A tyrosine on one helix of this bacterial endonuclease is the landmark of the binding site, with three side chains of the starting nanobody gathered against it.

Target: MKYTIDELTAAKRQIDSTLHKLRETVKTFESKDNSERYKSQITLAKRRIKAFEIANYFIENEIKNC

Starting nanobody: EVQLVESGGGVVQPGGSLRLSCAASGFDIGTKRMYWYRQAAGIERELIASIPYTDFTNYVDSVKGRFTISRDNSENTMYLQMNSLRAEDTGLYYCATLDSGGRKGRFVWGQGTLVTVSS

The two are predicted to dock like this:
């Protein structure tokens, strides 16, 4: 059973919204004077960004093949 | 409207270099994953490189170490630097991105730029 283009597009939009928030979080913490105190939050956010970018790659490829 | 225009193709000897450009309009290139595909005669378009919003770039094995994908957000333009070109790199080169502004996402393609590698 395949997902429809509508479903894939909607899922991608939700992932994109989350990616935007994560990217802004990293940017904010890295700009602080004592950014080392936020090192674990930055690392977690970057791991999540990478995971979601991988997921988006496969979603986009699936939309392309429909 | 999302539009892409490729340029920079040409004829080059094996071992030579070319830099392709993909000028984008209707969106901010820094907000989307961008792709380079190529199409040799009689073959389907094949993905050769992609660049997401972050530094995680992707290449097929046949171009790794020879091609570099990059973007310049101030020019709204993506690039493909192609070094150590080989005859098998000959083909039409397309940039692409997903337009997901509507209910149904669809890929948008440029017109292509021809790269010919021959001695």
């Amino acid at each position: 059973m395949k997902y429809t283009i509508d479903e894939l597009t909607a899922a991608k939009r939700q992932i994109d919204s989350t990616l935007h928030k994560l990217r802004e979080t990293v940017k904010t913490f890295e700009s602080k004077d004592n950014s080392e105190r936020y090192k674990s939050q930055i690392t977690l956010a970057k791991r999540r960004i990478k995971a979601f970018e991988i997921a988006n790659y496969f979603i986009e490829n699936e939309i392309k093949n429909c | 409207e999302v539009q892409l225009v490729e340029s920079g193709g040409g004829v080059v000897q094996p071992g030579g270099s070319l830099r392709l450009s993909c000028a984008a309009s209707g969106f901010d290139i820094g907000t989307k994953r961008m792709y380079w595909y190529r199409q040799a005669a009689g073959i389907e378009r094949e993905l050769i490189a992609s660049i997401p919003y972050t530094d995680f770039t992707n290449y097929v094995d046949s171009v790794k170490g020879r091609f570099t994908i990059s973007r310049d957000n101030s020019e709204n333009t993506m690039y493909l630097q192609m070094n150590s070109l080989r005859a098998e790199d000959t083909g039409l080169y397309y940039c692409a991105t997903l337009d997901s502004g509507g209910r149904k996402g669809r890929f948008v393609w440029g017109q292509g730029t021809l790269v010919t590698v021959s001695s």

All structures and binding effects here come from computational prediction, and none has been measured. Numbering runs sequentially along each chain, with no antibody scheme applied.

That tyrosine is target Tyr57, met by binder Arg33, Tyr35 and Leu47. The binder's CDR2 loop lies by target Arg23, Lys50 and Glu53, while CDR3 spans the stretches from Ile5 to Arg13 and from Glu60 to Lys64. Every mutation is made in the binder, on the current lead.

## Mutant 1: positions 35, 53 and 56

The mutations are tyrosine 35 to arginine, tyrosine 53 to isoleucine and phenylalanine 56 to glutamine. Tyr35 touches target Tyr57 and hydrogen-bonds to Glu60, while the other two rings meet target Arg23 and Lys50, respectively. Introducing these is predicted to lower binding sharply. No reliable pose emerges, perhaps because three aromatic contacts go at once.

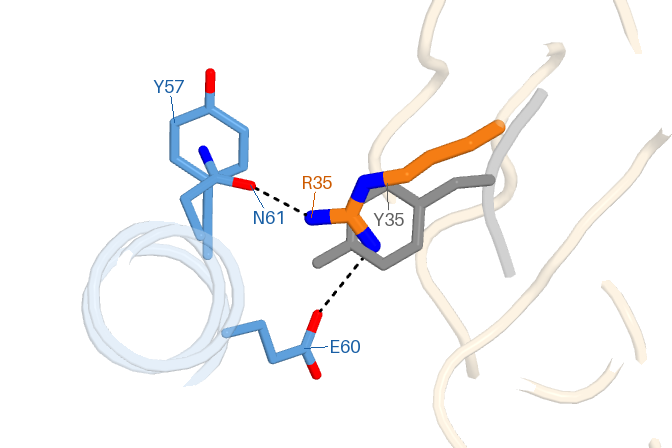
Tyrosine 35 to arginine, with the old side chain gray, the new one orange, and target Tyr57, Glu60 and Asn61 blue. Each close-up shows one of several predicted models, with close polar atoms joined by dashes; a bond that most other predictions lack is treated as absent in the text.

## Mutant 2: positions 50, 52 and 53

Serine 50 to tyrosine and proline 52 to lysine replace residues that graze target Tyr57 and Glu53, and tyrosine 53 to leucine replaces the ring on target Arg23. Predicted affinity falls far below the current lead's. The placement is uncertain, but the two larger side chains may lack room.

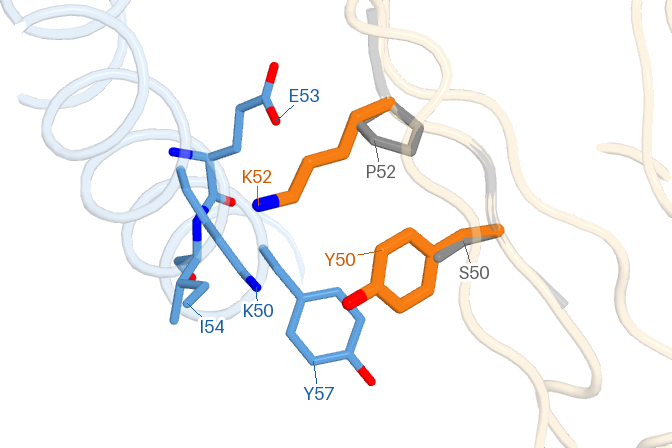
Serine 50 to tyrosine and proline 52 to lysine, overlaid on the earlier pose near target Glu53 and Tyr57.

## Mutant 3: position 107

Phenylalanine 107 to tryptophan enlarges a ring resting on target Glu60 and Lys64. With it in place, the binder is expected to bind about the same, and the lead is unchanged. Trp107 adds contact with target Ile63 and a hydrogen bond to the Glu60 backbone, so extra contacts need not bring a predicted gain.

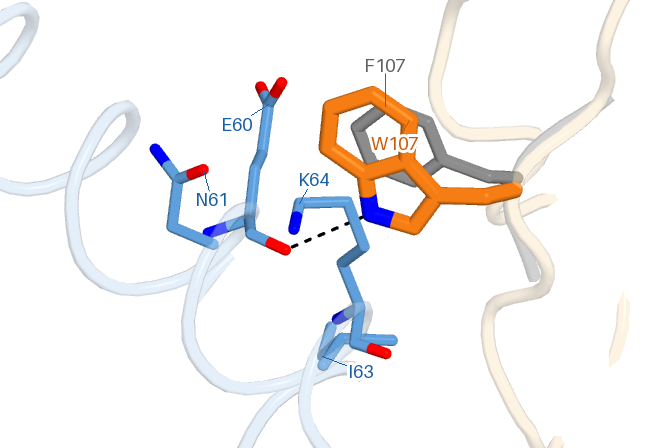
Phenylalanine 107 to tryptophan beside target Glu60, Ile63 and Lys64.

## Mutant 4: position 104

Lysine 104 to aspartate reverses a charge lying against target Ile5 and Asp6. This impairs predicted binding and leaves no dependable pose. Repulsion from target Asp6 is a likely cause.

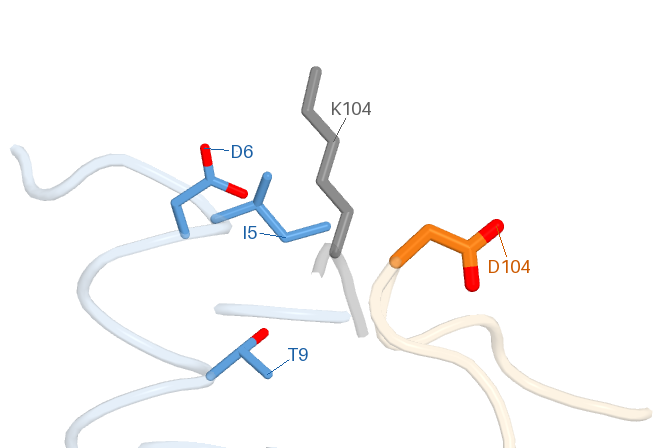
Lysine 104 to aspartate near target Ile5, Asp6 and Thr9.

## Mutant 5: positions 58, 98 and 104

This combines asparagine 58 to arginine, leucine 98 to valine and lysine 104 to arginine. Asn58 has no stable partner, Leu98 sits against target Lys12, Glu60 and Ile63, and Lys104 against Ile5 and Asp6. The combination helps predicted binding and becomes the current lead.

Val98 keeps the same neighbours, Arg58 stays unengaged, and Arg104 forms a salt bridge with target Asp6. Binder Ser100 gains target Lys12, while Thr54 loosens from Glu53 and Phe107 from Glu60. The salt bridge may contribute, but no mutation is isolated.

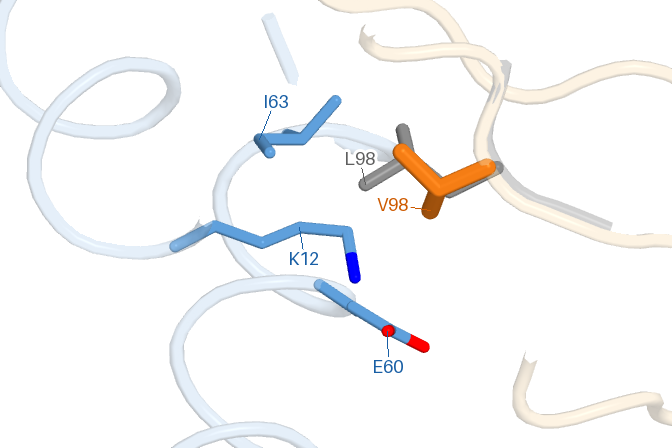
Leucine 98 to valine among target Lys12, Glu60 and Ile63.

## Mutant 6: positions 35, 101, 106 and 107

Here we have tyrosine 35 to phenylalanine, glycine 101 to histidine, arginine 106 to histidine and phenylalanine 107 to arginine. On the target, Tyr35 hydrogen-bonds to Glu60 and the Gly101 backbone to Arg13, Arg106 brushes Ile63, and Phe107 touches Lys64. Together these are predicted to weaken binding greatly. With no firm pose, the missing hydroxyl and a positive charge beside target Lys64 are only suspects.

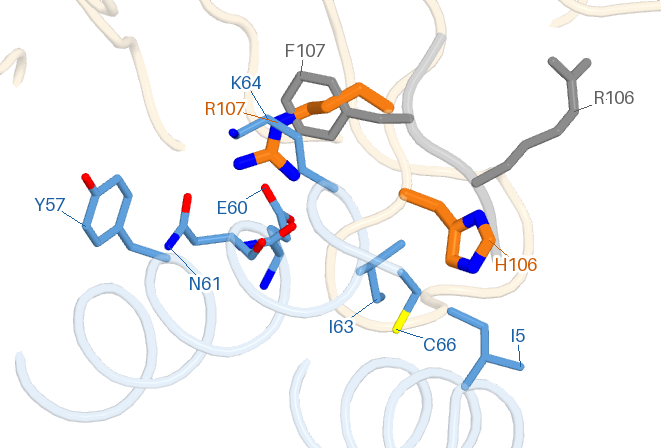
Phenylalanine 107 to arginine and arginine 106 to histidine, overlaid on the earlier pose near target Ile63 and Lys64.

## Mutant 7: positions 53, 104 and 106

Tyrosine 53 to glutamate, arginine 104 to asparagine and arginine 106 to tyrosine alter the contact with target Arg23, the salt bridge to Asp6 and a glancing touch on Ile63. Computed affinity drops steeply, and no pose is convincing. Losing the ring at 53 and shortening 104 could both matter.

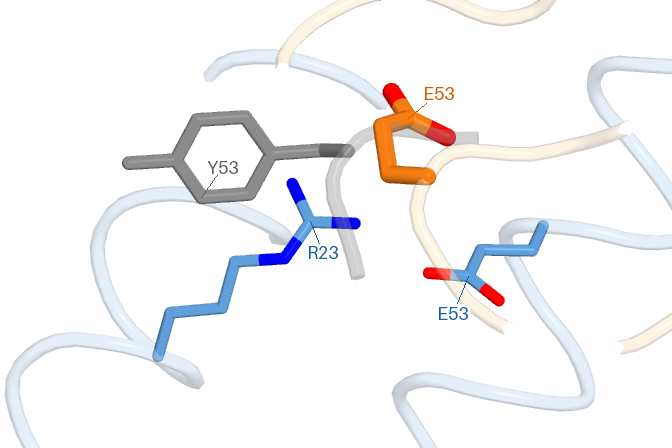
Tyrosine 53 to glutamate beside target Arg23 and Glu53.

## Mutant 8: positions 53, 54, 98 and 107

Tyrosine 53 to glutamate and threonine 54 to phenylalanine change residues by target Arg23. Valine 98 to aspartate and phenylalanine 107 to glutamine change those covering target Lys12, Glu60, Ile63 and Lys64. This binder is expected to bind far worse. Its pose is unresolved, though an aspartate confined beside target Glu60 would probably be costly.

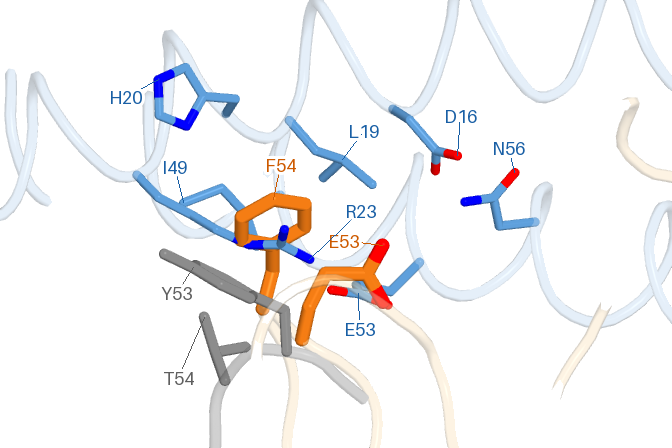
Threonine 54 to phenylalanine and tyrosine 53 to glutamate, overlaid on the earlier pose near target Arg23, Ile49 and Glu53.

## Mutant 9: positions 33, 35, 102 and 105

Arginine 33 to glycine and tyrosine 35 to asparagine replace side chains that flank target Tyr57 and bond to Glu53 and Glu60. Glycine 102 to isoleucine and glycine 105 to serine affect residues whose backbones bond to target Arg13 and Thr9. The set severely impairs predicted binding. No clear pose results, plausibly because target Tyr57 loses much of its cover.

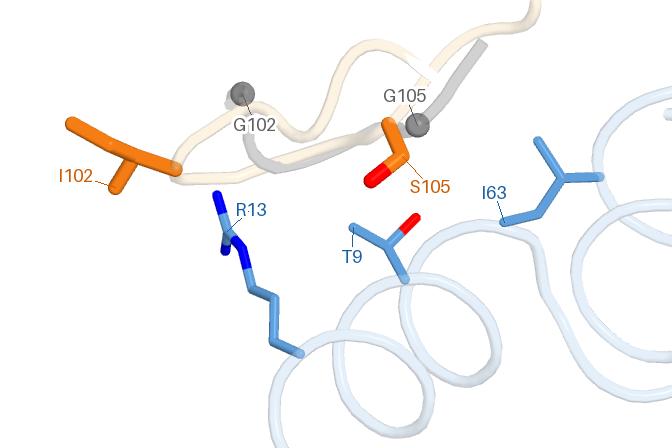
Glycine 105 to serine and glycine 102 to isoleucine, overlaid on the earlier pose near target Thr9, Arg13 and Ile63.

## Mutant 10: position 98

Valine 98 to lysine changes only the residue between target Lys12, Glu60 and Ile63. It hurts predicted binding badly, and the pose becomes unreliable. Although lysine could pair with target Glu60, this spot probably suits a compact nonpolar group better than a long charged one.

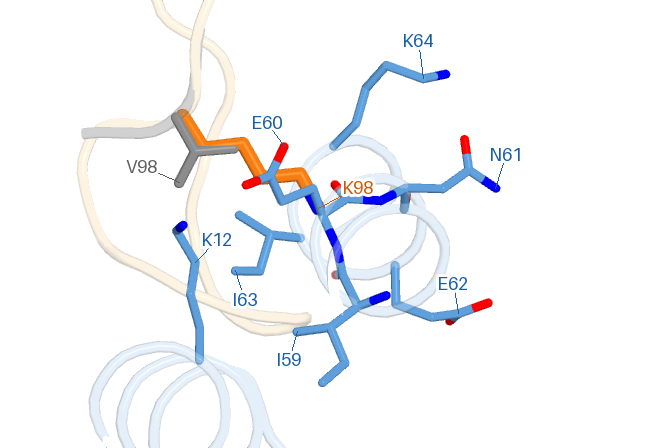
Valine 98 to lysine, overlaid on the earlier pose among target Lys12, Glu60 and Ile63.

## Mutant 11: positions 35, 98 and 102

Tyrosine 35 to lysine and valine 98 to histidine replace two partners of target Glu60, while glycine 102 to tryptophan sits where the backbone bonds to target Arg13. Introducing them is predicted to cut binding drastically. There is no trustworthy pose, but crowding and the loss of Tyr35 are reasonable guesses.

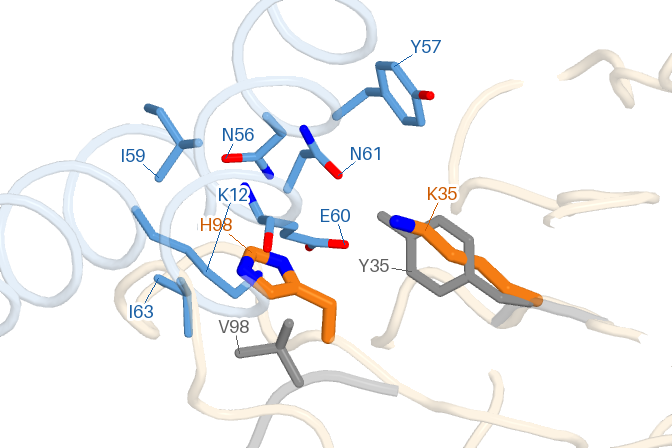
Valine 98 to histidine and tyrosine 35 to lysine, overlaid on the earlier pose near target Lys12, Tyr57 and Glu60.

## Mutant 12: positions 35, 56 and 107

The mutations are tyrosine 35 to serine, phenylalanine 56 to serine and phenylalanine 107 to tyrosine. Tyr35 meets target Tyr57 and Glu60, and the phenylalanines meet Lys50 and Lys64. Predicted affinity decreases relative to the current lead. The geometry is uncertain, though two serines presumably cover less surface than two rings.

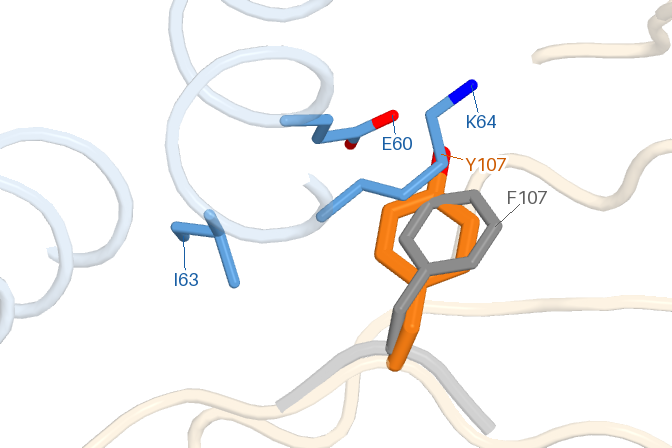
Phenylalanine 107 to tyrosine beside target Glu60, Ile63 and Lys64.

## Mutant 13: positions 54, 105 and 107

This joins threonine 54 to serine, glycine 105 to alanine and phenylalanine 107 to tryptophan. Thr54 skims target Arg23 and Ile49, the Gly105 backbone bonds to target Thr9, and Phe107 rests on target Lys64. The mutant is expected to bind better and becomes the current lead.

Ser54 hydrogen-bonds to target Glu53 through backbone and side chain. Ala105 keeps the backbone bond and nestles against target Thr9 and Ile63, while Trp107 repeats its contacts from mutant 3. Binder Phe56, Val98 and Ser100 lose target Lys50, Ile63 and Lys12, respectively. Tryptophan alone looks neutral on the starting design, so the gain may come from its companions or the combination.

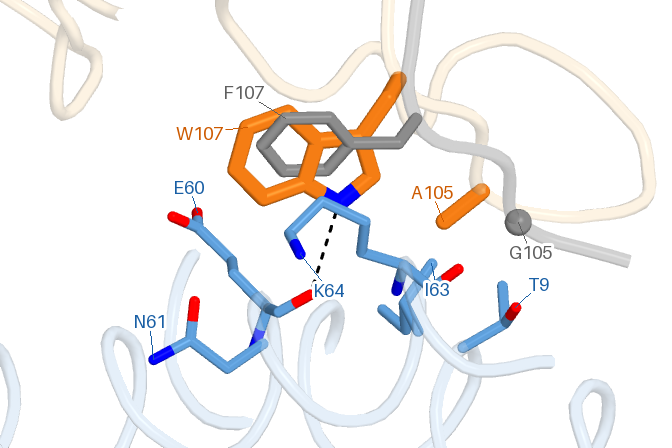
Phenylalanine 107 to tryptophan and glycine 105 to alanine near target Thr9, Glu60, Ile63 and Lys64.

## Mutant 14: positions 54, 101 and 107

Serine 54 to threonine, glycine 101 to serine and tryptophan 107 to tyrosine change the partner of target Glu53, a residue now only grazing Arg13, and the ring over Glu60, Ile63 and Lys64. They impair modelled binding.

Tyr107 keeps the same contacts, and binder Phe56 and Ser100 regain theirs, but Thr54 lacks the backbone bond to target Glu53. That loss or the smaller ring may matter, though the contacts don't settle it.

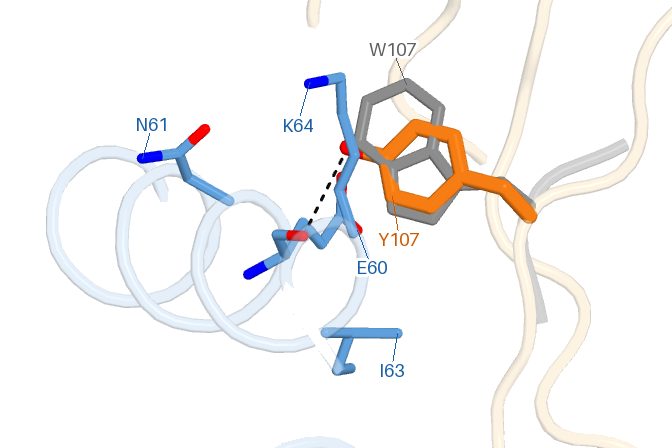
Tryptophan 107 to tyrosine beside target Glu60, Ile63 and Lys64.

## Mutant 15: position 53

Tyrosine 53 to tryptophan enlarges a residue that leans on target Arg23 and bonds through its backbone to target Glu53. The mutation helps predicted binding and is carried forward. Trp53 keeps both interactions and also reaches target Ile49, so the broader ring probably buries more nonpolar surface.

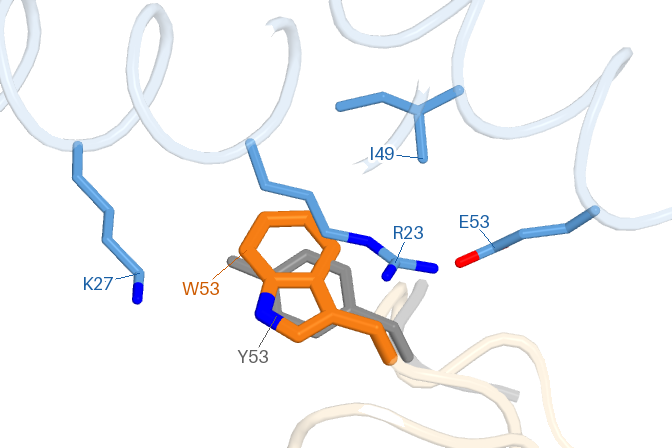
Tyrosine 53 to tryptophan among target Arg23, Lys27, Ile49 and Glu53.

## Mutant 16: positions 33, 98 and 102

The mutations are arginine 33 to isoleucine, valine 98 to isoleucine and glycine 102 to arginine. Arg33 touches target Tyr57 and bonds to the Glu53 backbone, Val98 meets target Lys12 and Glu60, and Gly102 bonds to target Arg13. Introducing them is predicted to lower binding.

Ile33 touches target Asn56 and Tyr57 without the hydrogen bond, Ile98 gains target Ile63 as Ala105 loses it, and Arg102 keeps the backbone bond. The missing Arg33 bond may outweigh contacts gained elsewhere, but it isn't tested alone.

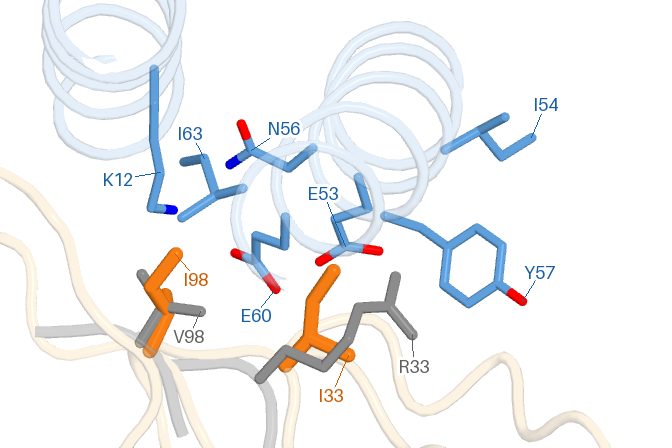
Arginine 33 to isoleucine and valine 98 to isoleucine near target Glu53, Tyr57, Glu60 and Ile63.

## Mutant 17: positions 35, 52 and 107

Tyrosine 35 to leucine, proline 52 to asparagine and tryptophan 107 to serine replace both rings that hydrogen-bond to target Glu60, plus a proline against target Glu53. Predicted affinity ends far below the current lead's. No settled pose appears, possibly because so much aromatic surface is gone.

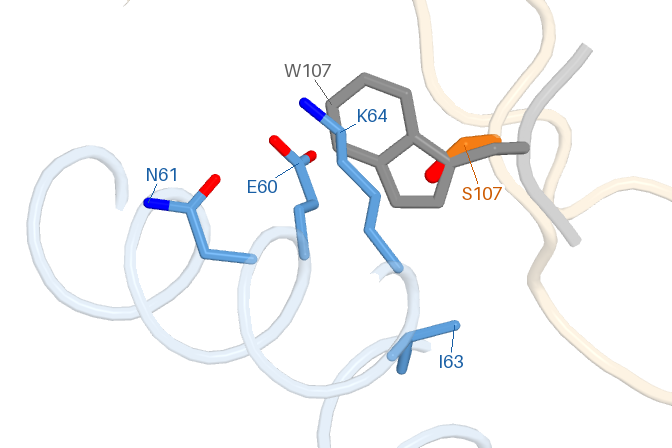
Tryptophan 107 to serine beside target Glu60, Ile63 and Lys64.

## Mutant 18: positions 29, 31, 56 and 104

This combines isoleucine 29 to leucine, threonine 31 to aspartate, phenylalanine 56 to leucine and arginine 104 to glutamine. Ile29 and Phe56 have no consistent contact here, Thr31 grazes target Arg23, and Arg104 touches target Ile5 and pairs with Asp6. The mutant is expected to bind better and takes the lead.

The Asp31 backbone bonds to target Arg23, Leu56 meets target Lys50, and Leu29 remains unengaged. Gln104 keeps target Ile5 and hydrogen-bonds to Asp6, whose salt bridge passes to binder Arg103. That handover may explain why 104 can do without a charge, though no mutation can be singled out.

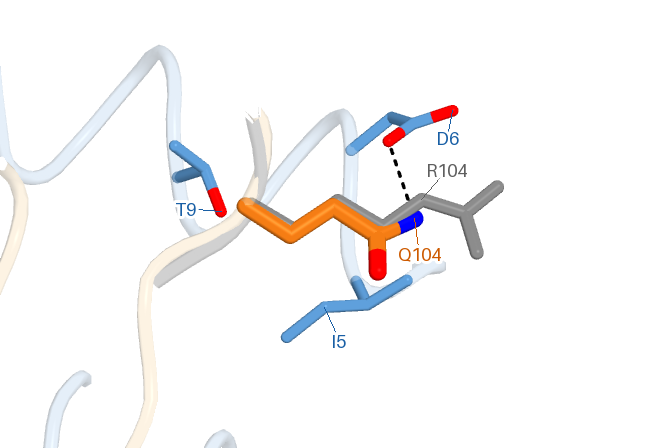
Arginine 104 to glutamine near target Ile5, Asp6 and Thr9.

## What this target wants

Mutant 18 is the best design overall, with far better predicted binding than the start. It builds on mutants 5, 13 and 15.

Final nanobody: EVQLVESGGGVVQPGGSLRLSCAASGFDLGDKRMYWYRQAAGIERELIASIPWSDLTRYVDSVKGRFTISRDNSENTMYLQMNSLRAEDTGLYYCATVDSGGRQARWVWGQGTLVTVSS

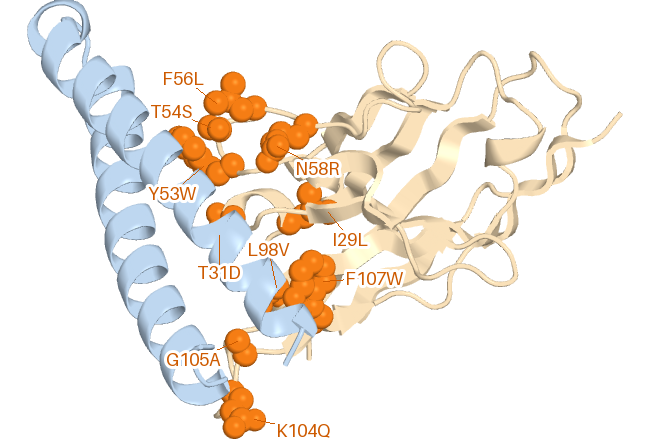
The whole final complex, with the target pale blue, the binder pale orange, and side chains that differ from the start as orange spheres.

The predictions favor keeping binder Arg33 and Tyr35 around target Tyr57, where they also hydrogen-bond to Glu53 and Glu60. Every mutant replacing either fares worse, though always with other mutations present. The clearest single gain is tryptophan at binder 53, which in the final model covers target Arg23, Val26 and Ile49. Beside it, serine at 54 suits target Glu53.

In CDR3, they favor a compact nonpolar residue at 98, a small one such as alanine at 105, and phenylalanine or tryptophan at 107. Target Asp6 is best met by a positive charge and a long hydrogen-bond donor across binder 103 and 104. Most of these preferences rest on combined mutations. The firmest predicted liabilities are lysine at 98 and aspartate at 104, and the models also argue against stripping several aromatic contacts at once.